# Editing a minibinder against a Nitrospirota response regulatory domain

The binder covers a largely hydrophobic surface of its target, a response regulatory domain-containing protein from Nitrospirota. Two target helices and the strand and loops between them form this surface, which has charged side chains around its rim. The binder is a helical protein of 77 residues. All complexes described here are computer models, and the binding outcomes are predicted from them rather than measured.

Target sequence: MERYNILMVDDEPNVISSLKRIFMDEPYDIYEANSASEGLEMFKNHPIHVVISDERMPEVSGSEFLAMVRDKYPRTIRILLTGYASIEAAMKAINKGEIFRFFTKPWDETEIREAVRAAIVRYNIDSN

Starting binder sequence: LEELIEFLKKEENKLIRELLRMIIIFIKRELKKNPSPSPSSKKLQELLSKAQSIARRPDVDFDEVKEVFEEVKAAIA

Here is the predicted structure of the unmutated complex.
């Protein structure tokens, strides 16, 4: 049975807990990080298929972190969670091909579940 | 092969629609800040109508959405 490794990066534990609940019945192994540097460390130890990062984090923003992931781990599918004030950041990330999808808070649980499933389909397409 | 292309197009379309949704919400907020008629509010109302029209299309073009936002920024400046 094929399992997929999902990394969640957010400095707010309640956000991570909420996301984990969404995926509880999916064939995923969930990894957590509370900062960009902790998130990059997870990539060294685990083959991460999909990363979900919050935009607002101390020192290194989610979009900056996901750009680093794109450069170093280009096969990993990248999803950004953001607040409403980030139109320019989202537009820039889309223009540079840095993200597969983004969501604004509060998110729709069905849409996020479907987006991660689609991200895995995209990962498998790119692997061929 | 055609199914794969359609999947990728659908996912790209969803990404761009989320951006358009944010822009529509932003325009509505700007209009509420200054409810009095002005050349700026007139332009924002036109851009809101344009953005909503784009949202009703089956496919959304990123360059078109980007252009709308640039005009929104200019109207507020």
């Amino acid at each position: 049975m094929e399992r997929y490794n999902i990394l969640m990066v957010d400095d707010e534990p309640n956000v991570i807990s909420s996301l984990k609940r969404i995926f509880m019945d999916e064939p995923y192994d969930i990894y957590e990080a509370n900062s960009a540097s902790e998130g990059l460390e997870m990539f060294k130890n685990h083959p991460i298929h999909v990363v979900i990062s919050d935009e607002r984090m101390p020192e290194v923003s989610g979009s900056e972190f996901l750009a680093m992931v794109r450069d170093k781990y280009p096969r990993t599918i990248r999803i950004l969670l953001t607040g409403y004030a980030s139109i320019e950041a989202a537009m820039k990330a889309i223009n540079k091909g840095e993200i597969f999808r983004f969501f604004t808070k509060p998110w729709d649980e069905t849409e996020i579940r479907e987006a991660v499933r689609a991200a895995i389909v995209r990962y498998n397409i790119d692997s061929n | 092969l055609e199914e794969l292309i359609e999947f990728l197009k659908k996912e790209e379309n969803k990404l761009i629609r989320e951006l358009l949704r944010m822009i529509i919400i932003f325009i509505k907020r700007e209009l509420k800040k200054n409810p009095s008629p002005s050349p700026s509010s007139k332009k924002l109302q036109e851009l809101l109508s344009k953005a909503q029209s784009i949202a009703r299309r089956p496919d959304v073009d990123f360059d078109e959405v980007k252009e709308v936002f640039e005009e929104v920024k200019a109207a507020i400046a």

In the starting design, binder helix 1 runs across the site. Leu4, Phe7 and Leu8 meet the target helix bearing Arg122 and Ile125. Leu15 and Leu19 lie in the middle, against target Ile94 and Phe102, while Met22, Ile23 and Phe26 gather around target Ile87. From binder helix 3, Phe62, Lys66 and Phe69 cover target Met91, and Lys73 forms a salt bridge with target Glu88. Each mutant is built on the running best and compared with it, and edits always refer to binder residues.

## p.Leu8Phe/p.Leu15Phe/p.Arg29Gln

With p.Leu8Phe/p.Leu15Phe/p.Arg29Gln, predicted affinity falls sharply, and the starting design remains the running best. Binder Leu15 originally nestles among target Ile94, Ile99, Phe100, Arg101 and Phe102, whereas Leu8 touches only target Arg122 and Arg29 only target Tyr84. The mutant yields no reliable binding arrangement, so its new contacts are unknown. A rigid ring may fit poorly at the enclosed position 15, although the other edits could contribute.

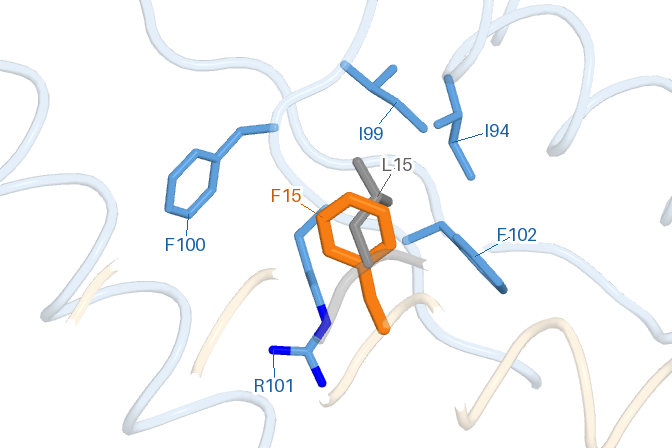
Close-up of p.Leu15Phe with target Ile94, Ile99, Phe100, Arg101 and Phe102, showing the old side chain in gray, the new one in orange and target residues in blue. Here and below, any dashes link polar atoms that lie close in one sampled model; the description keeps to bonds found in a majority of the models.

## p.Glu11Gln/p.Met22Leu/p.Phe69Tyr

The p.Glu11Gln/p.Met22Leu/p.Phe69Tyr mutant is predicted to bind more tightly and becomes the running best. Binder Tyr69 preserves the phenylalanine's contacts with target Ile87, Glu88 and Met91 and adds a hydrogen bond to Glu88. Tyrosine plausibly suits this border, offering a ring to the nonpolar residues and a hydroxyl to the carboxylate. Leu22, less flexible than methionine, still meets target Ile87, Phe102 and Thr104. Gln11 stays against target Phe100 but leaves Ala118. The gain cannot be divided among the edits.

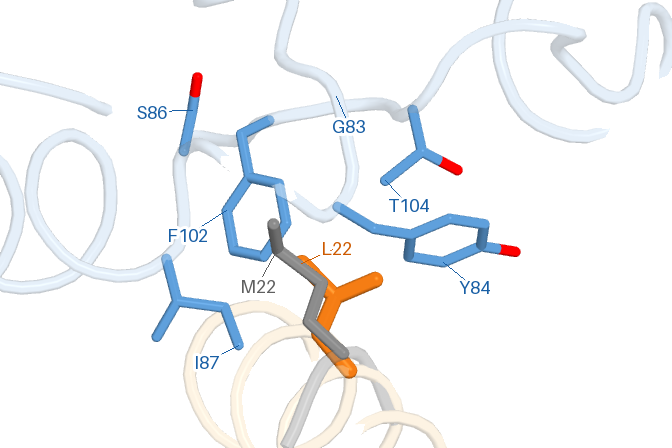
Close-up of p.Met22Leu with target Gly83, Tyr84, Ser86, Ile87, Phe102 and Thr104.

## p.Glu18Ser/p.Leu19Asp/p.Tyr69Ser

Predicted affinity drops steeply for p.Glu18Ser/p.Leu19Asp/p.Tyr69Ser, which is set aside. No dependable complex emerges. In the running best, binder Leu19 rests against target Met91, Ile94 and Phe102, where an aspartate would probably pay heavily for burying its charge. Serine at 69 lacks the ring that covers target Ile87 and Met91, and serine at 18 shortens a side chain touching target Phe102. The changes at 19 and 69 are the likelier causes.

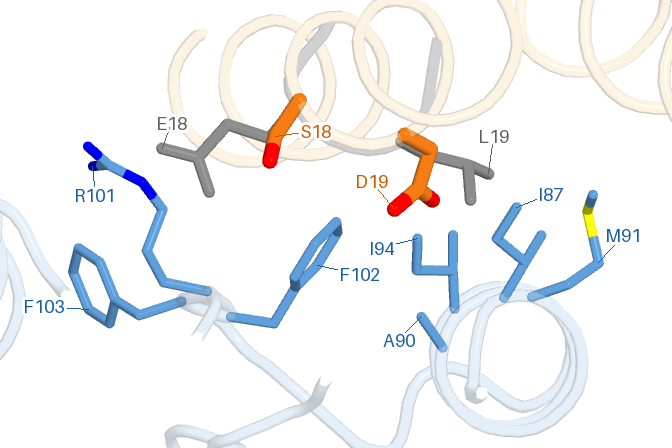
Close-up of p.Leu19Asp and p.Glu18Ser, overlaid on the earlier design's pose, with target Ile87, Ala90, Met91, Ile94, Arg101, Phe102 and Phe103.

## p.Leu15Tyr/p.Leu19Ile/p.Leu22Val

The combination p.Leu15Tyr/p.Leu19Ile/p.Leu22Val is predicted to bind far more weakly and is discarded. Its placement on the target is too uncertain to assign contacts. All of the replaced leucines touch target Phe102. Tyrosine adds bulk and a polar tip, while isoleucine and valine branch next to the backbone, which changes their reach and suits a helix less well. Hydrophobic character alone appears insufficient in this region.

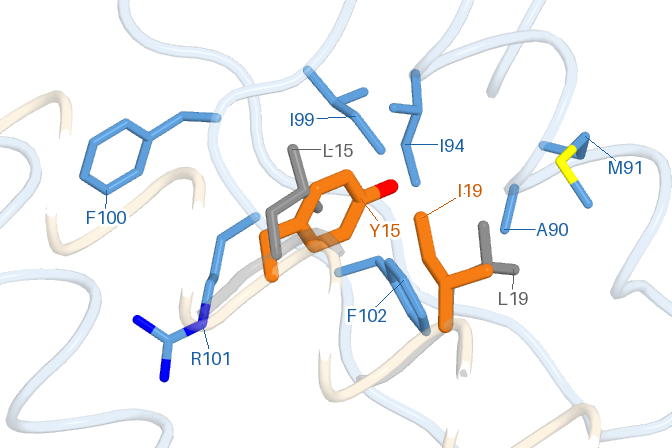
Close-up of p.Leu15Tyr and p.Leu19Ile, superimposed on the earlier design's pose, with target Ala90, Met91, Ile94, Ile99, Phe100, Arg101 and Phe102.

## p.Leu4Asp/p.Phe62Tyr/p.Tyr69Phe

For p.Leu4Asp/p.Phe62Tyr/p.Tyr69Phe, predicted affinity falls, leaving the running best unchanged. Binder Asp4 meets target Val121 instead of Ile125, and Phe7 moves from target Arg122 and Ile125 to Glu114 and Arg117. Phe69 retains its nonpolar contacts but cannot hydrogen-bond to target Glu88. Tyr62 gains a hydrogen bond to target Asn95 while leaving Met91. That bond may be outweighed by the missing hydroxyl at 69 and the charge introduced at 4.

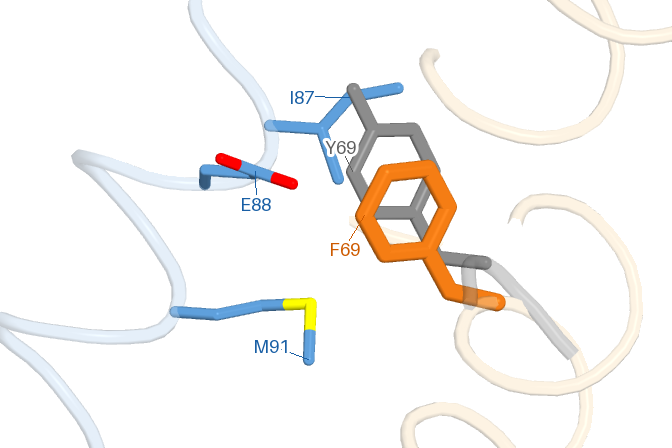
Close-up of p.Tyr69Phe with target Ile87, Glu88 and Met91.

## p.Gln11Arg/p.Lys14His/p.Tyr69Leu

A large fall in predicted affinity follows p.Gln11Arg/p.Lys14His/p.Tyr69Leu, and the mutant is dropped. The model cannot settle on a bound position. Binder Lys14 sits close to the like charge of target Arg101, so histidine could ease repulsion. However, Arg11 introduces another positive charge at a position touching neighboring target Phe100. Leu69 also gives up both the ring and the hydrogen bond to target Glu88. Either change could cancel any benefit at 14.

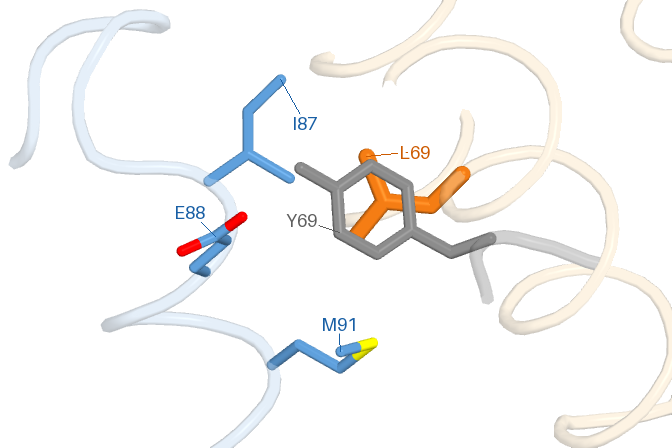
Close-up of p.Tyr69Leu with target Ile87, Glu88 and Met91.

## p.Leu19Met/p.Phe62Val/p.Lys73Tyr

The p.Leu19Met/p.Phe62Val/p.Lys73Tyr mutant is predicted to bind more weakly and is not retained. Binder Met19 keeps target Ile94 and reaches Asn95, but loses Met91 and Phe102. Val62, apparently too short, makes no lasting contact. Tyr73 only grazes target Glu88 and Met91, replacing a lysine whose contact is already marginal in the running best. The whole binder shifts, and its Phe7 leaves target Arg122 and Ile125. Poorer coverage around Met91 may underlie the loss.

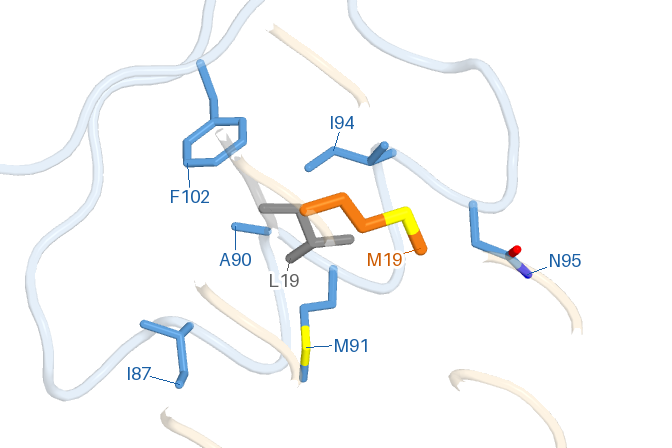
Close-up of p.Leu19Met with target Ile87, Ala90, Met91, Ile94, Asn95 and Phe102.

## p.Leu8Lys/p.Arg21Gln/p.Phe26Tyr

Predicted affinity declines with p.Leu8Lys/p.Arg21Gln/p.Phe26Tyr, so the running best stands. Binder Lys8 forms a salt bridge with target Asp126, but still lies against Arg122 and now brings a like charge close to it. Gln21 loses the arginine's faint contact with target Thr104, Tyr26 meets target Ile87 as phenylalanine does, and Phe7 leaves target Ala118. Repulsion from Arg122 may offset the new salt bridge.

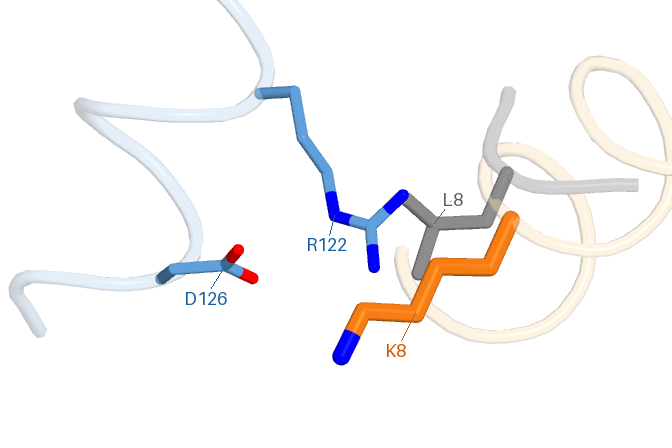
Close-up of p.Leu8Lys with target Arg122 and Asp126.

## p.Leu15Ile/p.Phe62Leu/p.Tyr69Phe

With p.Leu15Ile/p.Phe62Leu/p.Tyr69Phe, the binder is predicted to bind much more weakly, and the edits are abandoned. Binder Ile15 keeps most of the leucine's partners but misses target Ile99. Leu62 merely brushes target Ile94 and loses Met91 and Asn95, while Phe69 forfeits the hydrogen bond to target Glu88. Phe7 again leaves target Arg122 and Ile125. Several chemically conservative changes seem to add up to a much poorer fit.

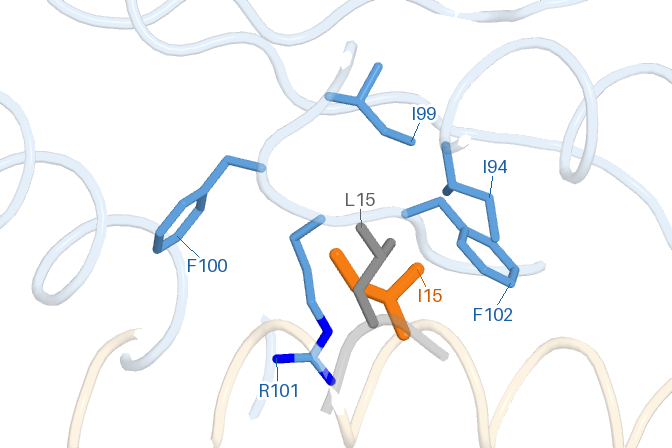
Close-up of p.Leu15Ile with target Ile94, Ile99, Phe100, Arg101 and Phe102.

## p.Arg21Lys/p.Phe26Asn/p.Phe62Met

The edits p.Arg21Lys/p.Phe26Asn/p.Phe62Met lower predicted affinity and are not carried forward. Binder Met62 holds only target Ile94, Asn26 scarcely reaches target Ile87, and Lys21 has no stable partner. Leu4 and Leu8 pick up target Val121, but Phe7 loses target Arg122 and Ile125, and Leu15 loses target Ile99. The rings at 26 and 62 probably provide broad nonpolar coverage that these replacements cannot match.

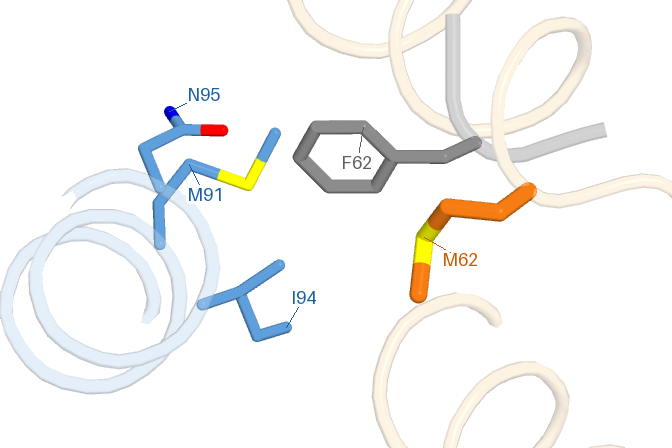
Close-up of p.Phe62Met with target Met91, Ile94 and Asn95.

## p.Glu18Ser/p.Ile25His/p.Pro58Lys/p.Phe62Tyr

Predicted affinity rises with p.Glu18Ser/p.Ile25His/p.Pro58Lys/p.Phe62Tyr, making this mutant the running best. Binder Tyr62 gives up target Met91 but stays against Ile94 and Asn95 and hydrogen-bonds to the latter. Ser18 still touches target Phe102, His25 loses the isoleucine's contact with target Tyr84, and loop position 58 remains off the interface. Elsewhere, Gln11 gains a hydrogen bond to target Arg101, and Arg21 a salt bridge with target Glu111.

These polar links may explain the gain, though no edit is isolated. Ser18 and Tyr62 each appear in an earlier mutant with lower predicted affinity, which suggests that the accompanying edits cause those losses.

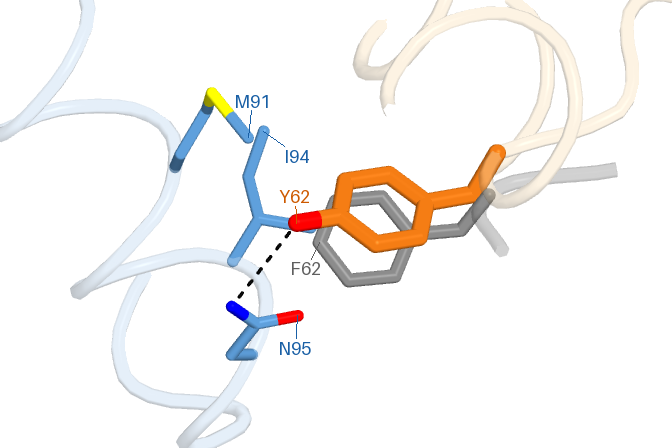
Close-up of p.Phe62Tyr with target Met91, Ile94 and Asn95.

## p.Leu8Glu/p.Gln11Val/p.Ser18Val

The p.Leu8Glu/p.Gln11Val/p.Ser18Val mutant is predicted to bind far more weakly and is left behind. It produces no trustworthy pose. Valine at binder position 11 cannot reproduce the glutamine's hydrogen bond to target Arg101, and both valines may destabilize helix 1. Glu8 could in principle pair with target Arg122, but it also replaces a nonpolar contact near acidic Asp126. The individual effects remain unresolved.

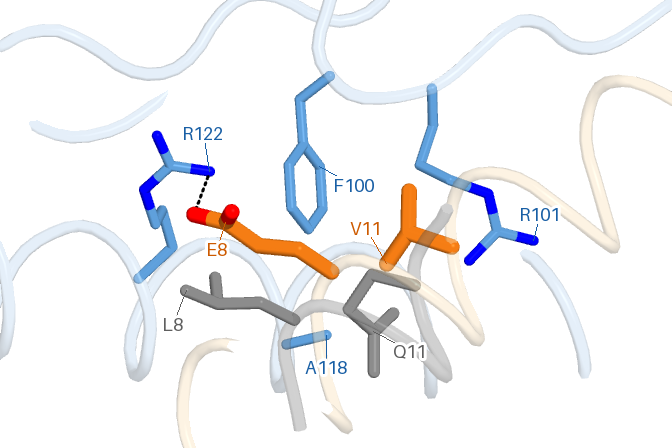
Close-up of p.Gln11Val and p.Leu8Glu with target Phe100, Arg101, Ala118 and Arg122.

## p.Leu1Ser/p.Glu12Tyr/p.Leu31Ile

With p.Leu1Ser/p.Glu12Tyr/p.Leu31Ile, the design is predicted to bind more tightly and takes over as the running best. None of these positions, at the binder's N-terminus and in helix 1, touches the target consistently before or after editing. Unedited binder Ile16 gains a contact with target Ile94. A subtle adjustment of the helix is possible, but the edited residues' contacts do not explain the result.

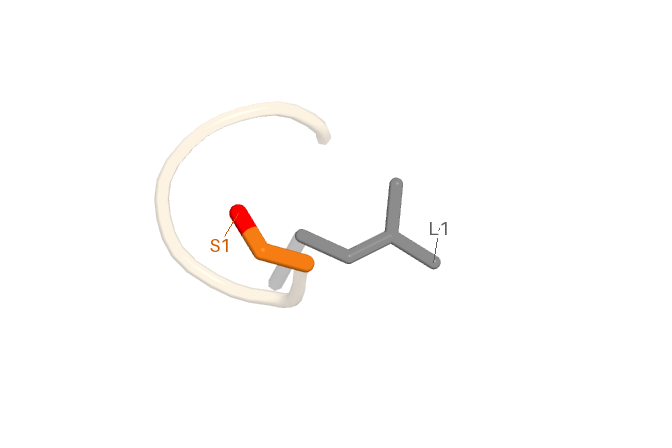
Close-up of p.Leu1Ser, with no target residue near enough to be drawn.

## p.Leu8Phe/p.Ser53Glu/p.Asp59Tyr

Predicted affinity is essentially unchanged by p.Leu8Phe/p.Ser53Glu/p.Asp59Tyr, and the running best is kept. Binder Phe8 lies against target Arg122 just as leucine does, while positions 53 in helix 2 and 59 in a loop stay off the interface. This tolerance of Phe8 points toward p.Leu15Phe or p.Arg29Gln as the cause of the first mutant's loss, although the backgrounds differ.

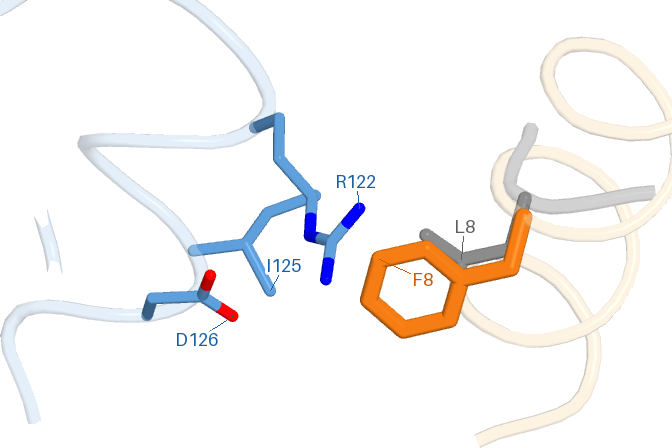
Close-up of p.Leu8Phe with target Arg122, Ile125 and Asp126.

## p.Leu4Val/p.Ser41Ala/p.Ala74Glu

The p.Leu4Val/p.Ser41Ala/p.Ala74Glu mutant is predicted to bind about as tightly as the running best and does not replace it. Binder Val4 maintains the contact with target Ile125, so a smaller nonpolar side chain seems adequate at this edge. Positions 41 in helix 2 and 74 in helix 3 have no persistent target contact in either design.

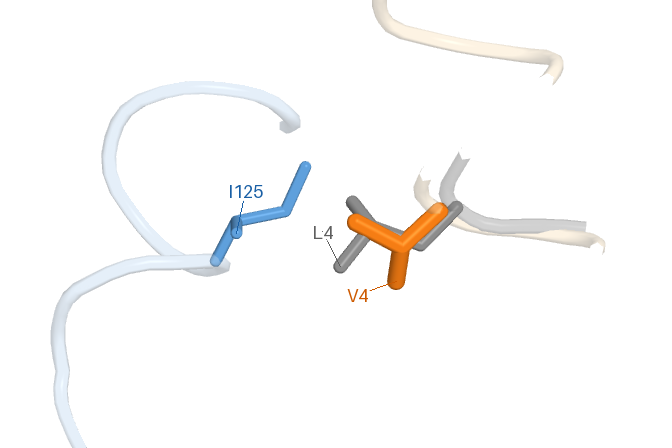
Close-up of p.Leu4Val with target Ile125.

## p.Leu8Lys/p.Ser18His/p.Tyr69Leu

For p.Leu8Lys/p.Ser18His/p.Tyr69Leu, predicted affinity falls markedly, and the running best holds. No credible bound arrangement is found. Binder Lys8 would again bring positive charge toward target Arg122, His18 adds a ring beside target Phe102, and Leu69 removes the tyrosine that spans target Ile87, Glu88 and Met91. Lys8 and Leu69 both accompany earlier predicted losses, which casts suspicion on them without separating their effects.

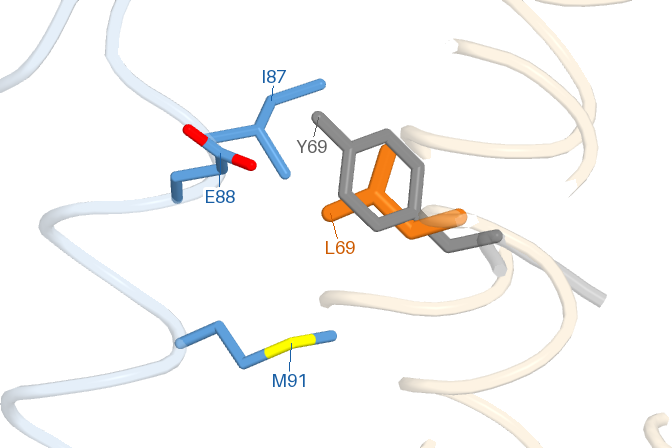
Close-up of p.Tyr69Leu with target Ile87, Glu88 and Met91.

## The final design

The overall best carries p.Leu1Ser/p.Glu11Gln/p.Glu12Tyr/p.Glu18Ser/p.Met22Leu/p.Ile25His/p.Leu31Ile/p.Pro58Lys/p.Phe62Tyr/p.Phe69Tyr. It is predicted to bind far more tightly than the starting design, and its interface is modeled with confidence. In this model, binder Leu22 and His25 touch target Tyr84, and Lys73 pairs with target Glu88. Gln11 meets target Phe100 without the hydrogen bond to Arg101, so that bond is uncertain.

Final binder sequence: SEELIEFLKKQYNKLIRSLLRLIIHFIKREIKKNPSPSPSSKKLQELLSKAQSIARRKDVDYDEVKEVYEEVKAAIA

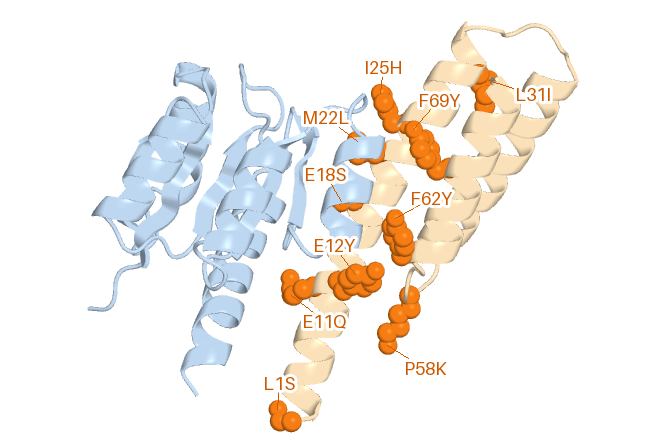
The whole final complex, with the target in pale blue, the binder in pale orange and side chains that differ from the start as orange spheres.

## What the target wants from a binder

The predictions favor a closely fitted hydrophobic center, with leucines at binder positions 15, 19 and 22 against the patch formed by target Ile87, Met91, Ile94 and Phe102. Binder Ile23 and Phe26 extend the cover over Ile87. At the other end, Phe7 lies along target Ala118, Val121, Arg122 and Ile125, supported by nonpolar residues at binder positions 4 and 8, where valine and phenylalanine, respectively, are tolerated.

Around this center, the predictions favor side chains that match the target's polar rim. Binder Tyr62 and Tyr69 combine ring contacts with hydrogen bonds to target Asn95 and Glu88, while Arg21 and Lys73 pair with target Glu111 and Glu88.

The models disfavor rings or isoleucine at binder position 15, any tested departure from leucine at 19, nonaromatic residues at 26, 62 or 69, and charges at 4 or 8. Because every mutant combines several edits, these preferences are inferences, best supported at positions 15, 19, 62 and 69, where the pattern recurs.